The surface at stake is a continuous patch on the target, the dinitrogenase iron-molybdenum cofactor biosynthesis domain-containing protein from Campylobacterota. It combines an exposed loop near the start of the chain, the edges of neighboring strands, and one face of a helix close to the end. The binder is a nanobody, a single antibody domain that reaches its target mainly through three loops, CDR1, CDR2 and CDR3. Every structure here is computed, and every effect on binding is a prediction read from those models, not a measurement.

The target sequence, which may be one domain of a longer protein: MKIIITSDGEWMNSKFCPHFEECKYIILYDTKTKEYSSMKSPAYQTKDKNKLISFLKAIFMKNIITGKDIDDKYFKIYIPQKKEATIEEVLIEFLESLNI
The starting nanobody, numbered sequentially along the chain shown: QVQLVESGGGLVQAGGSLRLSCAASGYTFGIREMGWYRQAPGKERELVAGIGLILDSFYYADSVKGRFTISRDNAKNTVYLQMNSLKPEDTAVYYCAANKPGDGPFDYWGQGTQVTVSS

Co-folded model of the target and the binder:
Amino acid sequence: MKIIITSDGEWMNSKFCPHFEECKYIILYDTKTKEYSSMKSPAYQTKDKNKLISFLKAIFMKNIITGKDIDDKYFKIYIPQKKEATIEEVLIEFLESLNI
Amino acid sequence: QVQLVESGGGLVQAGGSLRLSCAASGYTFGIREMGWYRQAPGKERELVAGIGLILDSFYYADSVKGRFTISRDNAKNTVYLQMNSLKPEDTAVYYCAANKPGDGPFDYWGQGTQVTVSS
């Protein structure tokens, strides 16, 4: 499973960003390989959520951890209960909710 | 106080392998991630590989993917970097680094170990 997390920084110890179109970075985590990567969000400069939505669809990313629902049936949105958290912490919460 | 001690550096011919070790000691509570940086002469220090200590998570720079493997032994508070198919461009001082939660760069650093790859 590949998971996208909206983030303020590039690392697992970075702060989770609950604001989909305002995040500076997105982090991709692969539960099979347990590898992660990061990139600047396509939406950051313009605050245009459609740029990030289009990018994620182009790379076939469906599972998103962010602060609220995007109102798009393509995505499966997970909203962490603890939003003042690191990327690692919101990932752990999500993975525990899937019992994996 | 956290101390990080690297070992395993040396001279190797291109195509060869080395394994670096980094042992963490002192007050290690709250360390969440460890990694390997390298710095070649006249270049900026770059993150080569990173490993999460709580959640299994791995980072690799594009220049080392498929050649380098980071691993950990939590019982020994030790992180390893297996470096295969070494190239002269991998010549650098390799630093072990560790962090606690935050947005900043790594907070704790080893003294570094020299890796030299001859052609």
């Amino acid at each position: 499973m590949k998971i996208i997390i909206t983030s303020d920084g590039e690392w697992m110890n970075s702060k989770f960003c609950p604001h989909f179109e305002e995040c500076k970075y997105i982090i991709l985590y692969d539960t099979k390989t347990k590898e992660y990567s990061s990139m600047k969000s396509p939406a950051y400069q313009t605050k245009d959520k459609n740029k990030l939505i289009s990018f994620l669809k182009a790379i076939f990313m469906k599972n998103i951890i962010t602060g609220k629902d995007i109102d798009d049936k393509y995505f499966k949105i997970y909203i962490p209960q603890k939003k003042e958290a690191t990327i690692e912490e919101v990932l752990i919460e999500f993975l525990e909710s899937l019992n994996i | 106080q956290v101390q990080l001690v690297e070992s395993g550096g040396g001279l190797v011919q291109a195509g060869g392998s080395l394994r670096l070790s980094c042992a963490a000691s002192g007050y290690t509570f709250g360390i969440r991630e460890m990694g390997w940086y390298r710095q070649a002469p006249g270049k900026e220090r770059e993150l080569v590989a990173g490993i999460g200590l709580i959640l299994d998570s791995f980072y690799y720079a594009d220049s080392v993917k498929g050649r380098f493997t980071i691993s950990r032994d939590n019982a020994k508070n030790t992180v390893y970097l297996q470096m295969n198919s070494l190239k002269p461009e991998d010549t650098a001082v390799y630093y072990c680094a560790a962090n606690k939660p935050g947005d900043g760069p790594f907070d704790y650093w080893g003294q570094g170990t020299q890796v030299t790859v001859s052609s």

The target's loop offers Asp8, Glu10, Trp11, Met12, Asn13 and Lys15. Its strands offer Tyr29, Lys34, Glu35 and Tyr36, and its helix offers Glu88, Leu91 and Ile92. In the starting model, CDR2 of the binder covers most of this. Leu55 lies against the helix, Asp56 pairs with Lys34, Phe58 runs alongside the strand at Lys34 and Tyr36, and Tyr59 sits by Trp11 and Tyr36. From CDR1, Arg32 forms salt bridges with Glu88 and Glu89, while CDR3 approaches Asn13 and Lys15. This starting nanobody is the first reference.

Design with Tyr59Glu: a far weaker hit than the reference, by prediction. Tyr59 is a CDR2 residue whose ring rests on the target's Trp11 and Tyr36. Once it is glutamate, the model no longer places the side chain reliably. A likely reason is that a smaller, negatively charged group replaces an aromatic one beside two aromatic residues. The reference stays unchanged.

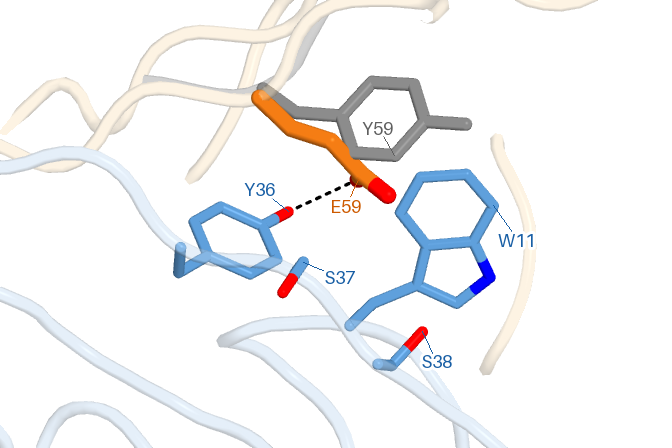
Close-up of Tyr59Glu, with the old side chain in gray, the new one in orange and the target's Trp11, Tyr36, Ser37 and Ser38 in blue. The close-ups each come from a single predicted structure, whose polar contacts are dashed; a bond that most other predictions lack is treated as absent in the text.

With Ile54Arg installed, the binder is expected to prove roughly equivalent to the reference. Ile54, in CDR2, only grazes the target's Glu88 and Ile92. The arginine reaches further, forming a salt bridge with Glu89 and lying against Ile92. Opposite charges explain the new pairing, but the contacts don't show why it brings no predicted gain. The mutation is not carried forward.

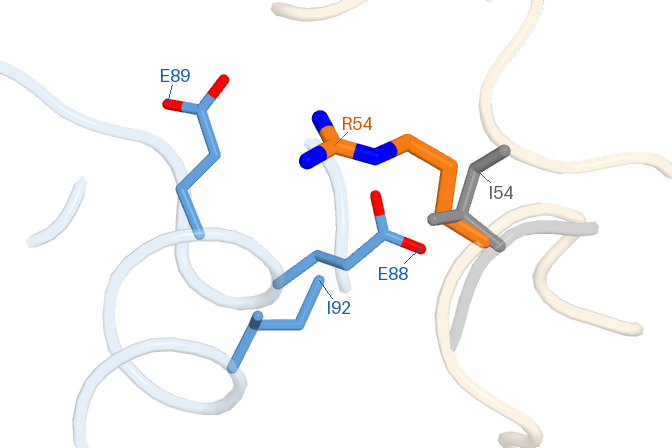
Close-up of Ile54Arg beside the target's Glu88, Glu89 and Ile92.

Ile54Lys/Leu55Trp/Asp56Trp/Phe58Asp, when placed in the reference, shifts predicted binding strongly in the unfavorable direction. Before the change, Leu55 covers Glu88, Leu91 and Ile92, Asp56 holds Lys34 by a salt bridge, and Phe58 lies over Lys34 and Glu35 while its backbone bonds to the strand. None of the four replacements is placed with confidence. Losing the charge that pairs with Lys34 may contribute, but four simultaneous mutations cannot be told apart. The reference stands.

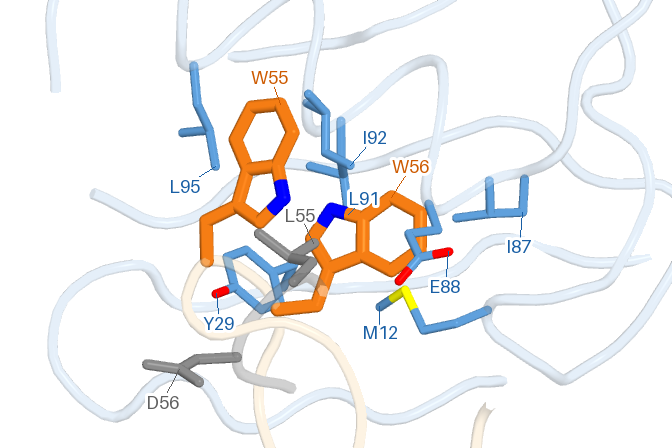
Close-up of Leu55Trp and Asp56Trp, laid onto the earlier design's pose, with the target's Met12, Tyr29, Ile87, Glu88, Leu91, Ile92 and Leu95.

Put simply, Asp103Gly makes this binder stick to the target about as well as before, according to the prediction. Asp103, in CDR3, touches the target's Lys15 but also sits near Asp8, which carries the same negative charge. Glycine has no side chain to offer and makes no lasting contact. Perhaps the aspartate's attraction and repulsion nearly cancel, so that removing both costs little. The reference keeps its aspartate.

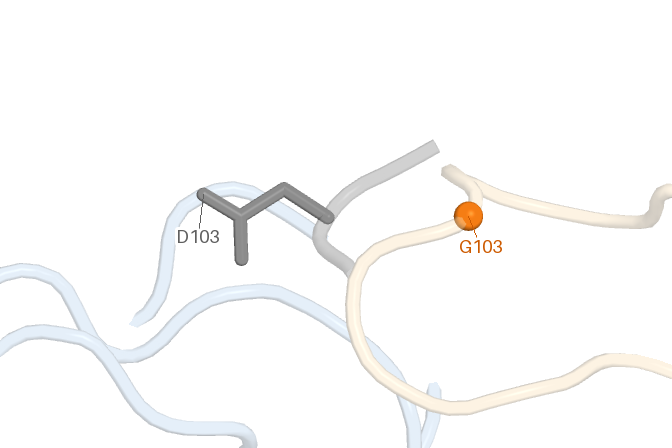
Close-up of Asp103Gly, with the old binder laid onto the new pose and no target residue close enough to be drawn.

Design with Tyr59Ser: a weaker hit than the reference, as modelled. The same tyrosine contacts with Trp11 and Tyr36 are at stake, and the serine has no dependable placement against them. Serine is small and polar, so it probably cannot replace the broad contact of an aromatic ring. Tyr59 stays in the reference.

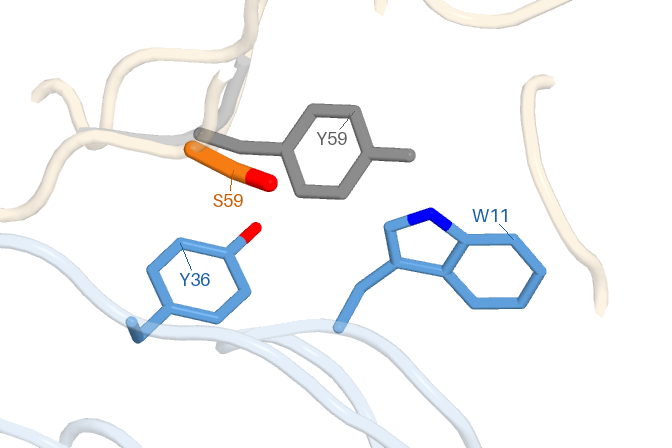
Close-up of Tyr59Ser with the target's Trp11 and Tyr36.

With Asp56Gly installed, the binder is predicted to prove inferior to the reference. Asp56 does two things in CDR2: its side chain pairs with the target's Lys34, and its backbone hydrogen-bonds to Tyr29. With glycine, neither contact is modelled with confidence. The loss of the negative charge facing Lys34 is the plainest explanation. The reference is unchanged.

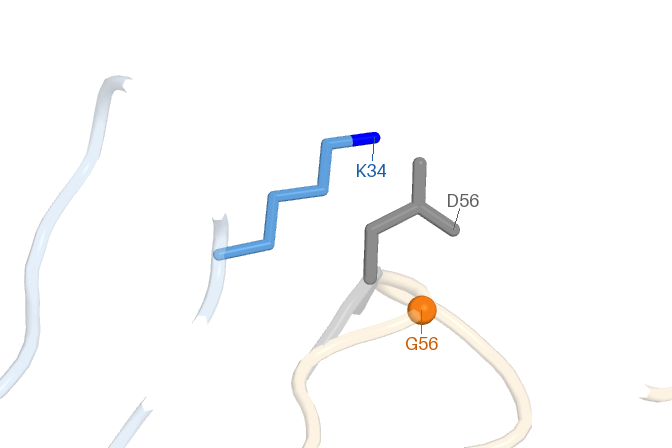
Close-up of Asp56Gly with the target's Lys34.

Tyr59Arg, when placed in the reference, favorably shifts predicted binding to the target. The arginine keeps the contact with Trp11 and Tyr36 that the tyrosine had. It also adds a salt bridge with Glu10, a hydrogen bond to that residue's backbone and another hydrogen bond to Ser38. Nearby, Leu55 now touches Tyr29. The gain plausibly comes from a long side chain that can cover the aromatic residues while its positive charge meets Glu10. Tyr59Arg is carried forward, and this design becomes the reference.

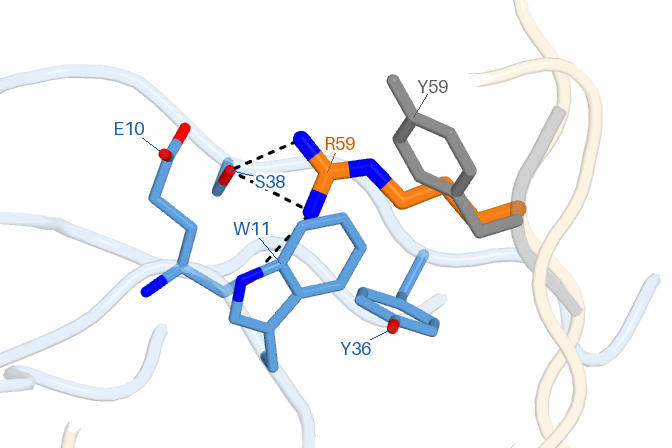
Close-up of Tyr59Arg with the target's Glu10, Trp11, Tyr36 and Ser38.

Put simply, Asp56Asn makes this binder stick to the target less tightly, in the computed comparison. Asparagine is nearly the same size as aspartate but carries no charge. The salt bridge with Lys34 and the backbone bond to Tyr29 both disappear, leaving only a slight touch on Lys34. Other contacts shift too: Arg32 loses its salt bridge with Glu88 and Arg59 loses the one with Glu10, while Tyr37 gains contact with Trp11 and Ser57 with Tyr29. The result suggests that charge, and not just shape, matters at position 56. Asp56 is retained.

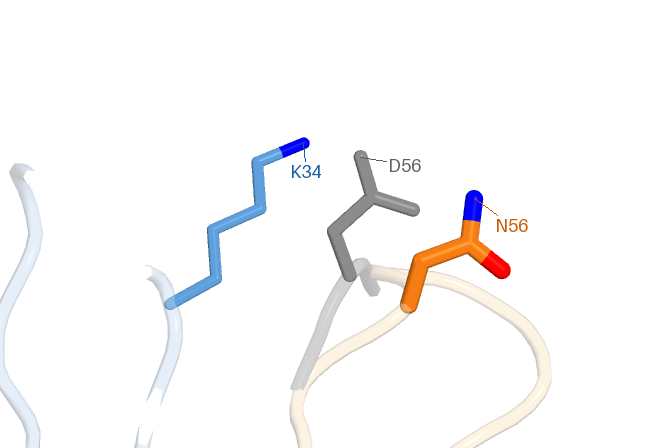
Close-up of Asp56Asn with the target's Lys34.

Design with Arg32Lys/Asp56Trp/Phe58Ile/Gly104Ser: a far weaker hit than the reference, by prediction. In the reference, Arg32 pairs with Glu88 and Glu89, Asp56 with Lys34, and Phe58 lies along Lys34 and Glu35, while Gly104 makes only marginal contact with Trp11. The model has no trusted position for any of the four new residues. Removing the charge at position 56 again fits the loss, though the share due to each mutation is unknown. None is kept.

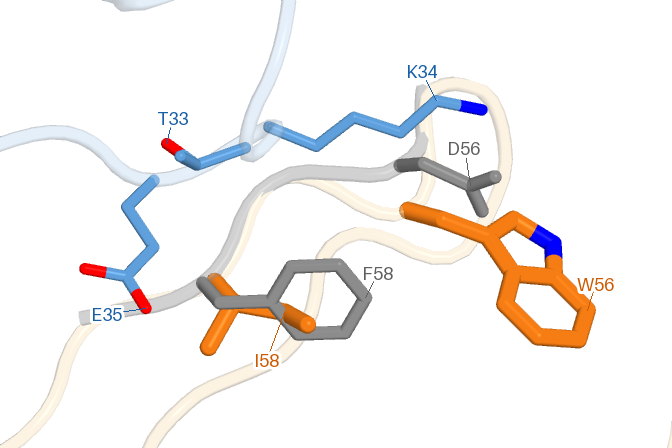
Close-up of Phe58Ile and Asp56Trp with the target's Thr33, Lys34 and Glu35.

With Gly50Arg installed, the binder is expected to prove superior to the reference. Gly50, at the start of CDR2, has no lasting contact with the target. The arginine lies against Trp11 and hydrogen-bonds to Asn13, and Arg59 gains contact with Ser37. There is a cost: Glu33 loses its hydrogen bonds to Tyr36 and to the backbone of Met12, and Ile54 moves off Glu88. A long, polar side chain probably helps by filling space that glycine leaves unused. Gly50Arg joins Tyr59Arg in the new reference.

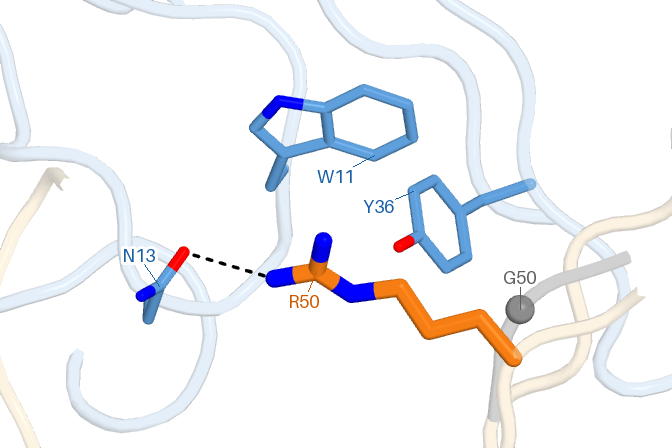
Close-up of Gly50Arg with the target's Trp11, Asn13 and Tyr36.

Leu55Arg/Asp56Thr/Phe58Gly/Gly102Asp, when placed in the reference, shifts predicted binding strongly in the unfavorable direction. The residues replaced are Leu55 against the helix, Asp56 at Tyr29 and Lys34, Phe58 along the strand, and Gly102, whose backbone bonds to Asn13. No replacement settles into a reliable position. Exchanging the greasy leucine beside Leu91 and Ile92 for a charged residue may be part of the problem, but the mutations came together. The reference stays as it was.

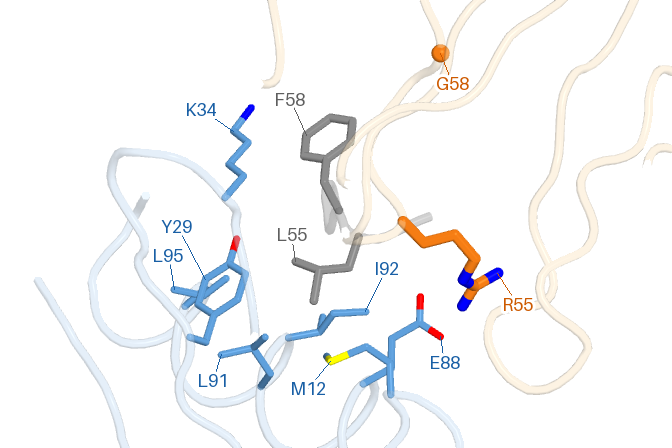
Close-up of Leu55Arg and Phe58Gly with the target's Met12, Tyr29, Lys34, Glu88, Leu91, Ile92 and Leu95.

Put simply, Ile54Arg, now tried beside Arg50 and Arg59, makes this binder stick to the target less tightly, as predicted. Arg54 forms a salt bridge with Glu88 and touches Ile92, where the isoleucine made only light contact. Yet Arg32 loses its own salt bridge with Glu88. Two positive side chains may be competing for one negative partner, so the exchange brings little net benefit. Leu55 gains Tyr29, and Gly102 a backbone bond to Asn13, without rescuing the prediction. Ile54 remains in the reference.

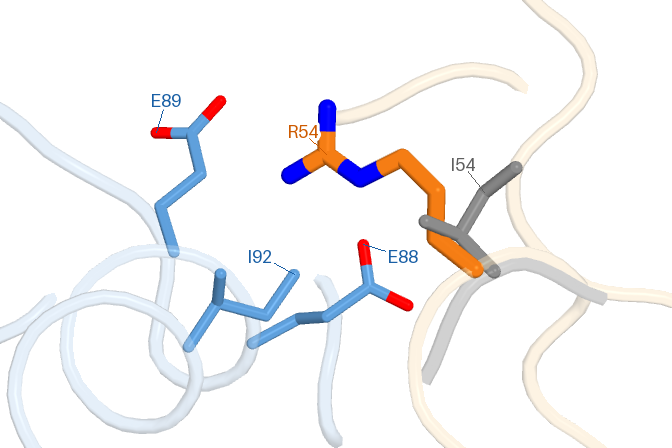
Close-up of Ile54Arg in the later reference, with the target's Glu88, Glu89 and Ile92.

Design with Ser57Ala: a far weaker hit than the reference, in the model's estimate. At the site itself little seems to be lost, because Ala57 still touches Met12 and Tyr36 and adds Tyr29. The losses lie elsewhere: Arg32 gives up Glu88, Arg50 its hydrogen bond to Asn13, and Arg59 its contact with Ser37. Glu33 regains Tyr36, and Ile54 and Leu55 touch more of the helix. These mixed changes don't fully explain so large a drop. Ser57 stays.

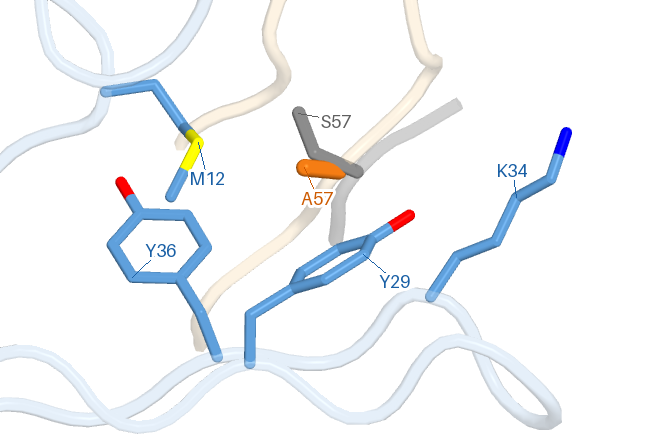
Close-up of Ser57Ala with the target's Met12, Tyr29, Lys34 and Tyr36.

With Phe58Asn installed, the binder is predicted to prove inferior to the reference. The backbone bonds to Lys34 and Tyr36 survive, and the side chain still touches Glu35, but its contact with Lys34 is gone. Asparagine is smaller and polar, so it likely covers the strand less well than the phenylalanine ring. Arg32, Arg50 and the backbone of Asp56 also lose their bonds to Glu88, Asn13 and Tyr29, although Ile54 and Leu55 gain contact with the helix. Phe58 is kept.

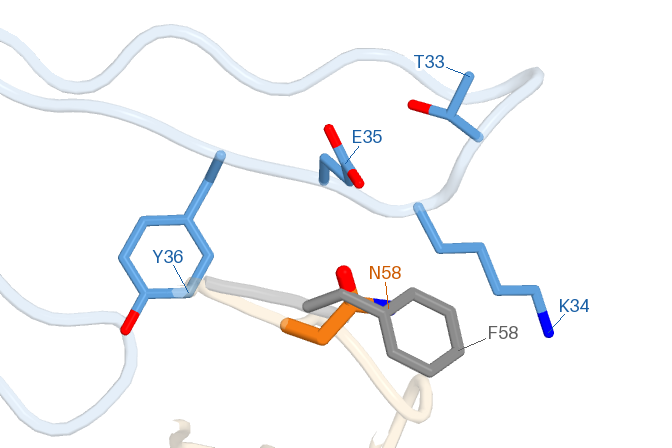
Close-up of Phe58Asn with the target's Thr33, Lys34, Glu35 and Tyr36.

Ile54Leu/Ser57Asp/Phe58Glu/Gly102Pro, when placed in the reference, shifts predicted binding strongly in the unfavorable direction. Ser57 at Met12 and Tyr36, Phe58 along the strand, and Gly102 at Asn13 are all replaced, along with the lightly engaged Ile54. The model cannot place any of the new residues with confidence. The lost aromatic ring at position 58 is one plausible contributor, but the group result doesn't isolate it. The reference does not change.

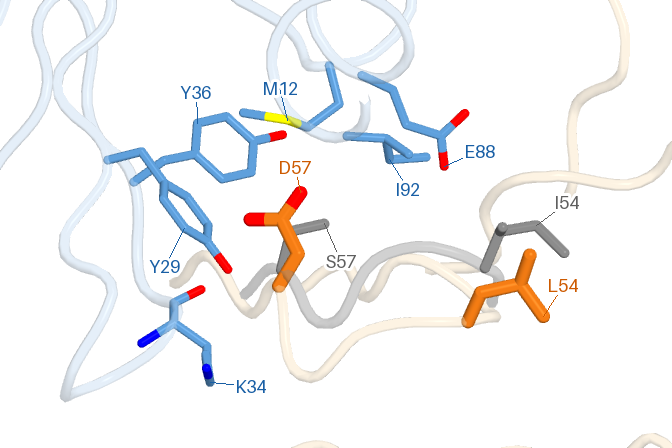
Close-up of Ile54Leu and Ser57Asp, laid onto the earlier design's pose, with the target's Met12, Tyr29, Lys34, Tyr36, Glu88 and Ile92.

Put simply, Ile54Asn/Asp56Thr/Phe58Gln/Gly102Met makes this binder stick to the target far less tightly, by prediction. The contacts at risk are those of Asp56 with Tyr29 and Lys34, Phe58 with the strand, and the Gly102 backbone with Asn13. None of the new side chains has a trustworthy position. Neutral threonine cannot supply the negative charge of Asp56, which may account for some of the loss, though not for a known share. All four mutations are dropped.

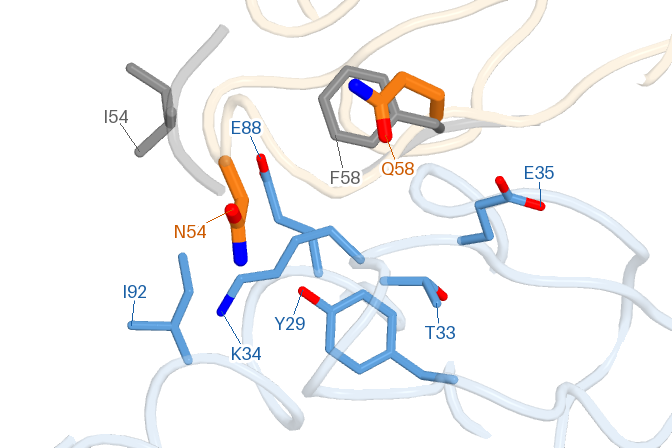
Close-up of Phe58Gln and Ile54Asn, laid onto the earlier design's pose, with the target's Tyr29, Thr33, Lys34, Glu35, Glu88 and Ile92.

Design with Ile54Arg/Ser57Ala/Asn99Tyr/Pro101Tyr: a stronger hit than the reference, as modelled. Arg54 lies along Glu88 and Ile92, with a backbone bond to Glu88, and Ala57 touches Met12, Tyr29 and Tyr36. In CDR3, Tyr99 rests more firmly on Asn13 than the asparagine did, while Tyr101 reaches Lys15, Ala85 and Thr86, where Pro101 made no lasting contact. Arg32 trades its salt bridge with Glu88 for one with Glu89 and also touches Asn13 and Thr86. Ile54Arg and Ser57Ala each look unfavorable alone in the previous reference, so the larger aromatic surface of the tyrosines may matter, but no design tests them separately. All four mutations are carried forward in the new reference.

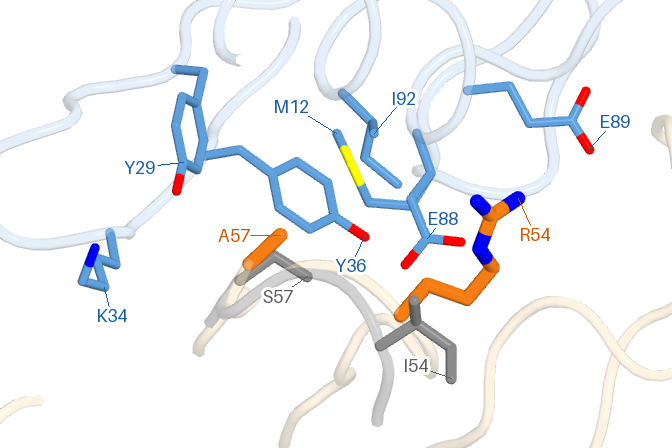
Close-up of Ser57Ala and Ile54Arg with the target's Met12, Tyr29, Lys34, Tyr36, Glu88, Glu89 and Ile92.

With Asp103Leu installed, the binder is expected to prove far inferior to the reference. Asp103 now hydrogen-bonds to the target's Ser14 and lies against it, a different role from the one it has in the starting model. Leucine makes no lasting contact, and the neighboring Gly102 loses a backbone bond to Asn13. A greasy side chain cannot replace the aspartate's polar interaction, which probably explains part of the drop. Asp103 remains.

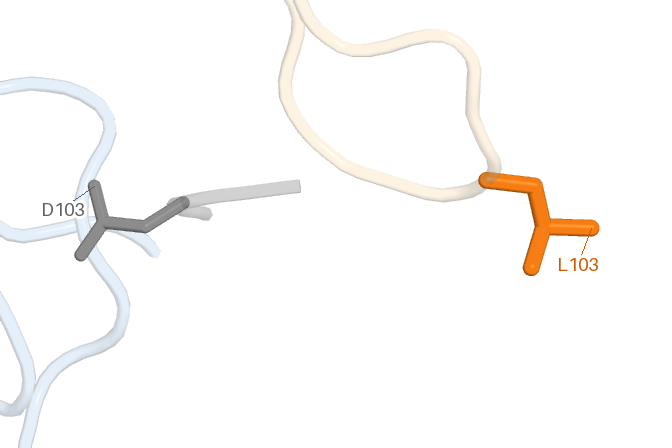
Close-up of Asp103Leu, with the old binder laid onto the new pose and no target residue close enough to be drawn.

The best design is therefore the reference that carries Gly50Arg, Ile54Arg, Ser57Ala, Tyr59Arg, Asn99Tyr and Pro101Tyr. It is predicted to bind far better than the starting nanobody, though whether it binds at all remains untested.

The sequence of this best design: QVQLVESGGGLVQAGGSLRLSCAASGYTFGIREMGWYRQAPGKERELVARIGLRLDAFRYADSVKGRFTISRDNAKNTVYLQMNSLKPEDTAVYYCAAYKYGDGPFDYWGQGTQVTVSS

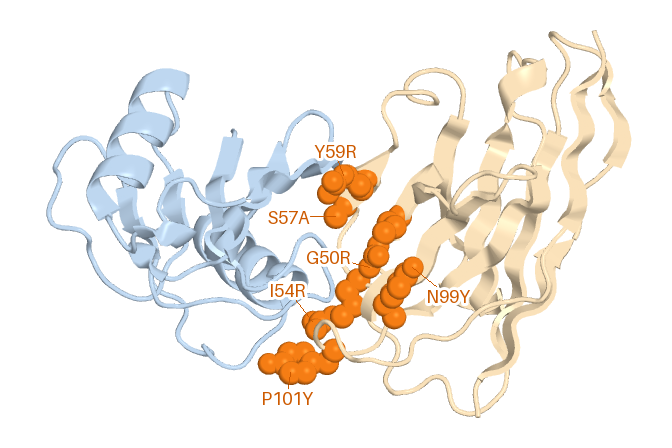
The whole final complex, with the target in pale blue, the binder in pale orange and the side chains that differ from the start shown as orange spheres.

What this target wants, as far as the predictions go, is a binder whose CDR2 fits closely between the helix and the strands. Position 59 favors a long, positively charged side chain that can cover Trp11 and Tyr36 and also reach Glu10 and Ser38. Tyrosine serves less well there, and serine or glutamate is worse still. Position 50 favors arginine over glycine, with contacts to Trp11 and Asn13.

Position 56 should keep its aspartate: glycine and asparagine each weaken the prediction alone, and the tryptophan and threonine versions appear only in groups that fare far worse. Phe58 also looks worth keeping. Asparagine is inferior by itself, and every group that replaces the phenylalanine does badly. Leu55 suits the nonpolar part of the helix, but its replacements were never tested alone, so that lesson is less certain.

Other positions depend on their surroundings. Arginine at position 54 is neutral in the starting design, unfavorable in a later one and acceptable within the successful group. Alanine at position 57 is harmful alone but present in that same group. Tyrosines at 99 and 101 are promising for Asn13, Lys15 and the stretch at Ala85 and Thr86, though their separate value is unknown. Asp103 seems dispensable at the start, yet replacing it with leucine is costly once it bonds to Ser14.

The predictions therefore favor keeping negative charge opposite Lys34, placing positive charge near Glu10 and the helix's glutamates without crowding several arginines onto one partner, and preserving the aromatic cover on the strand. They advise against replacing several CDR2 anchors at once, and they favor testing a mutation again whenever its neighbors change.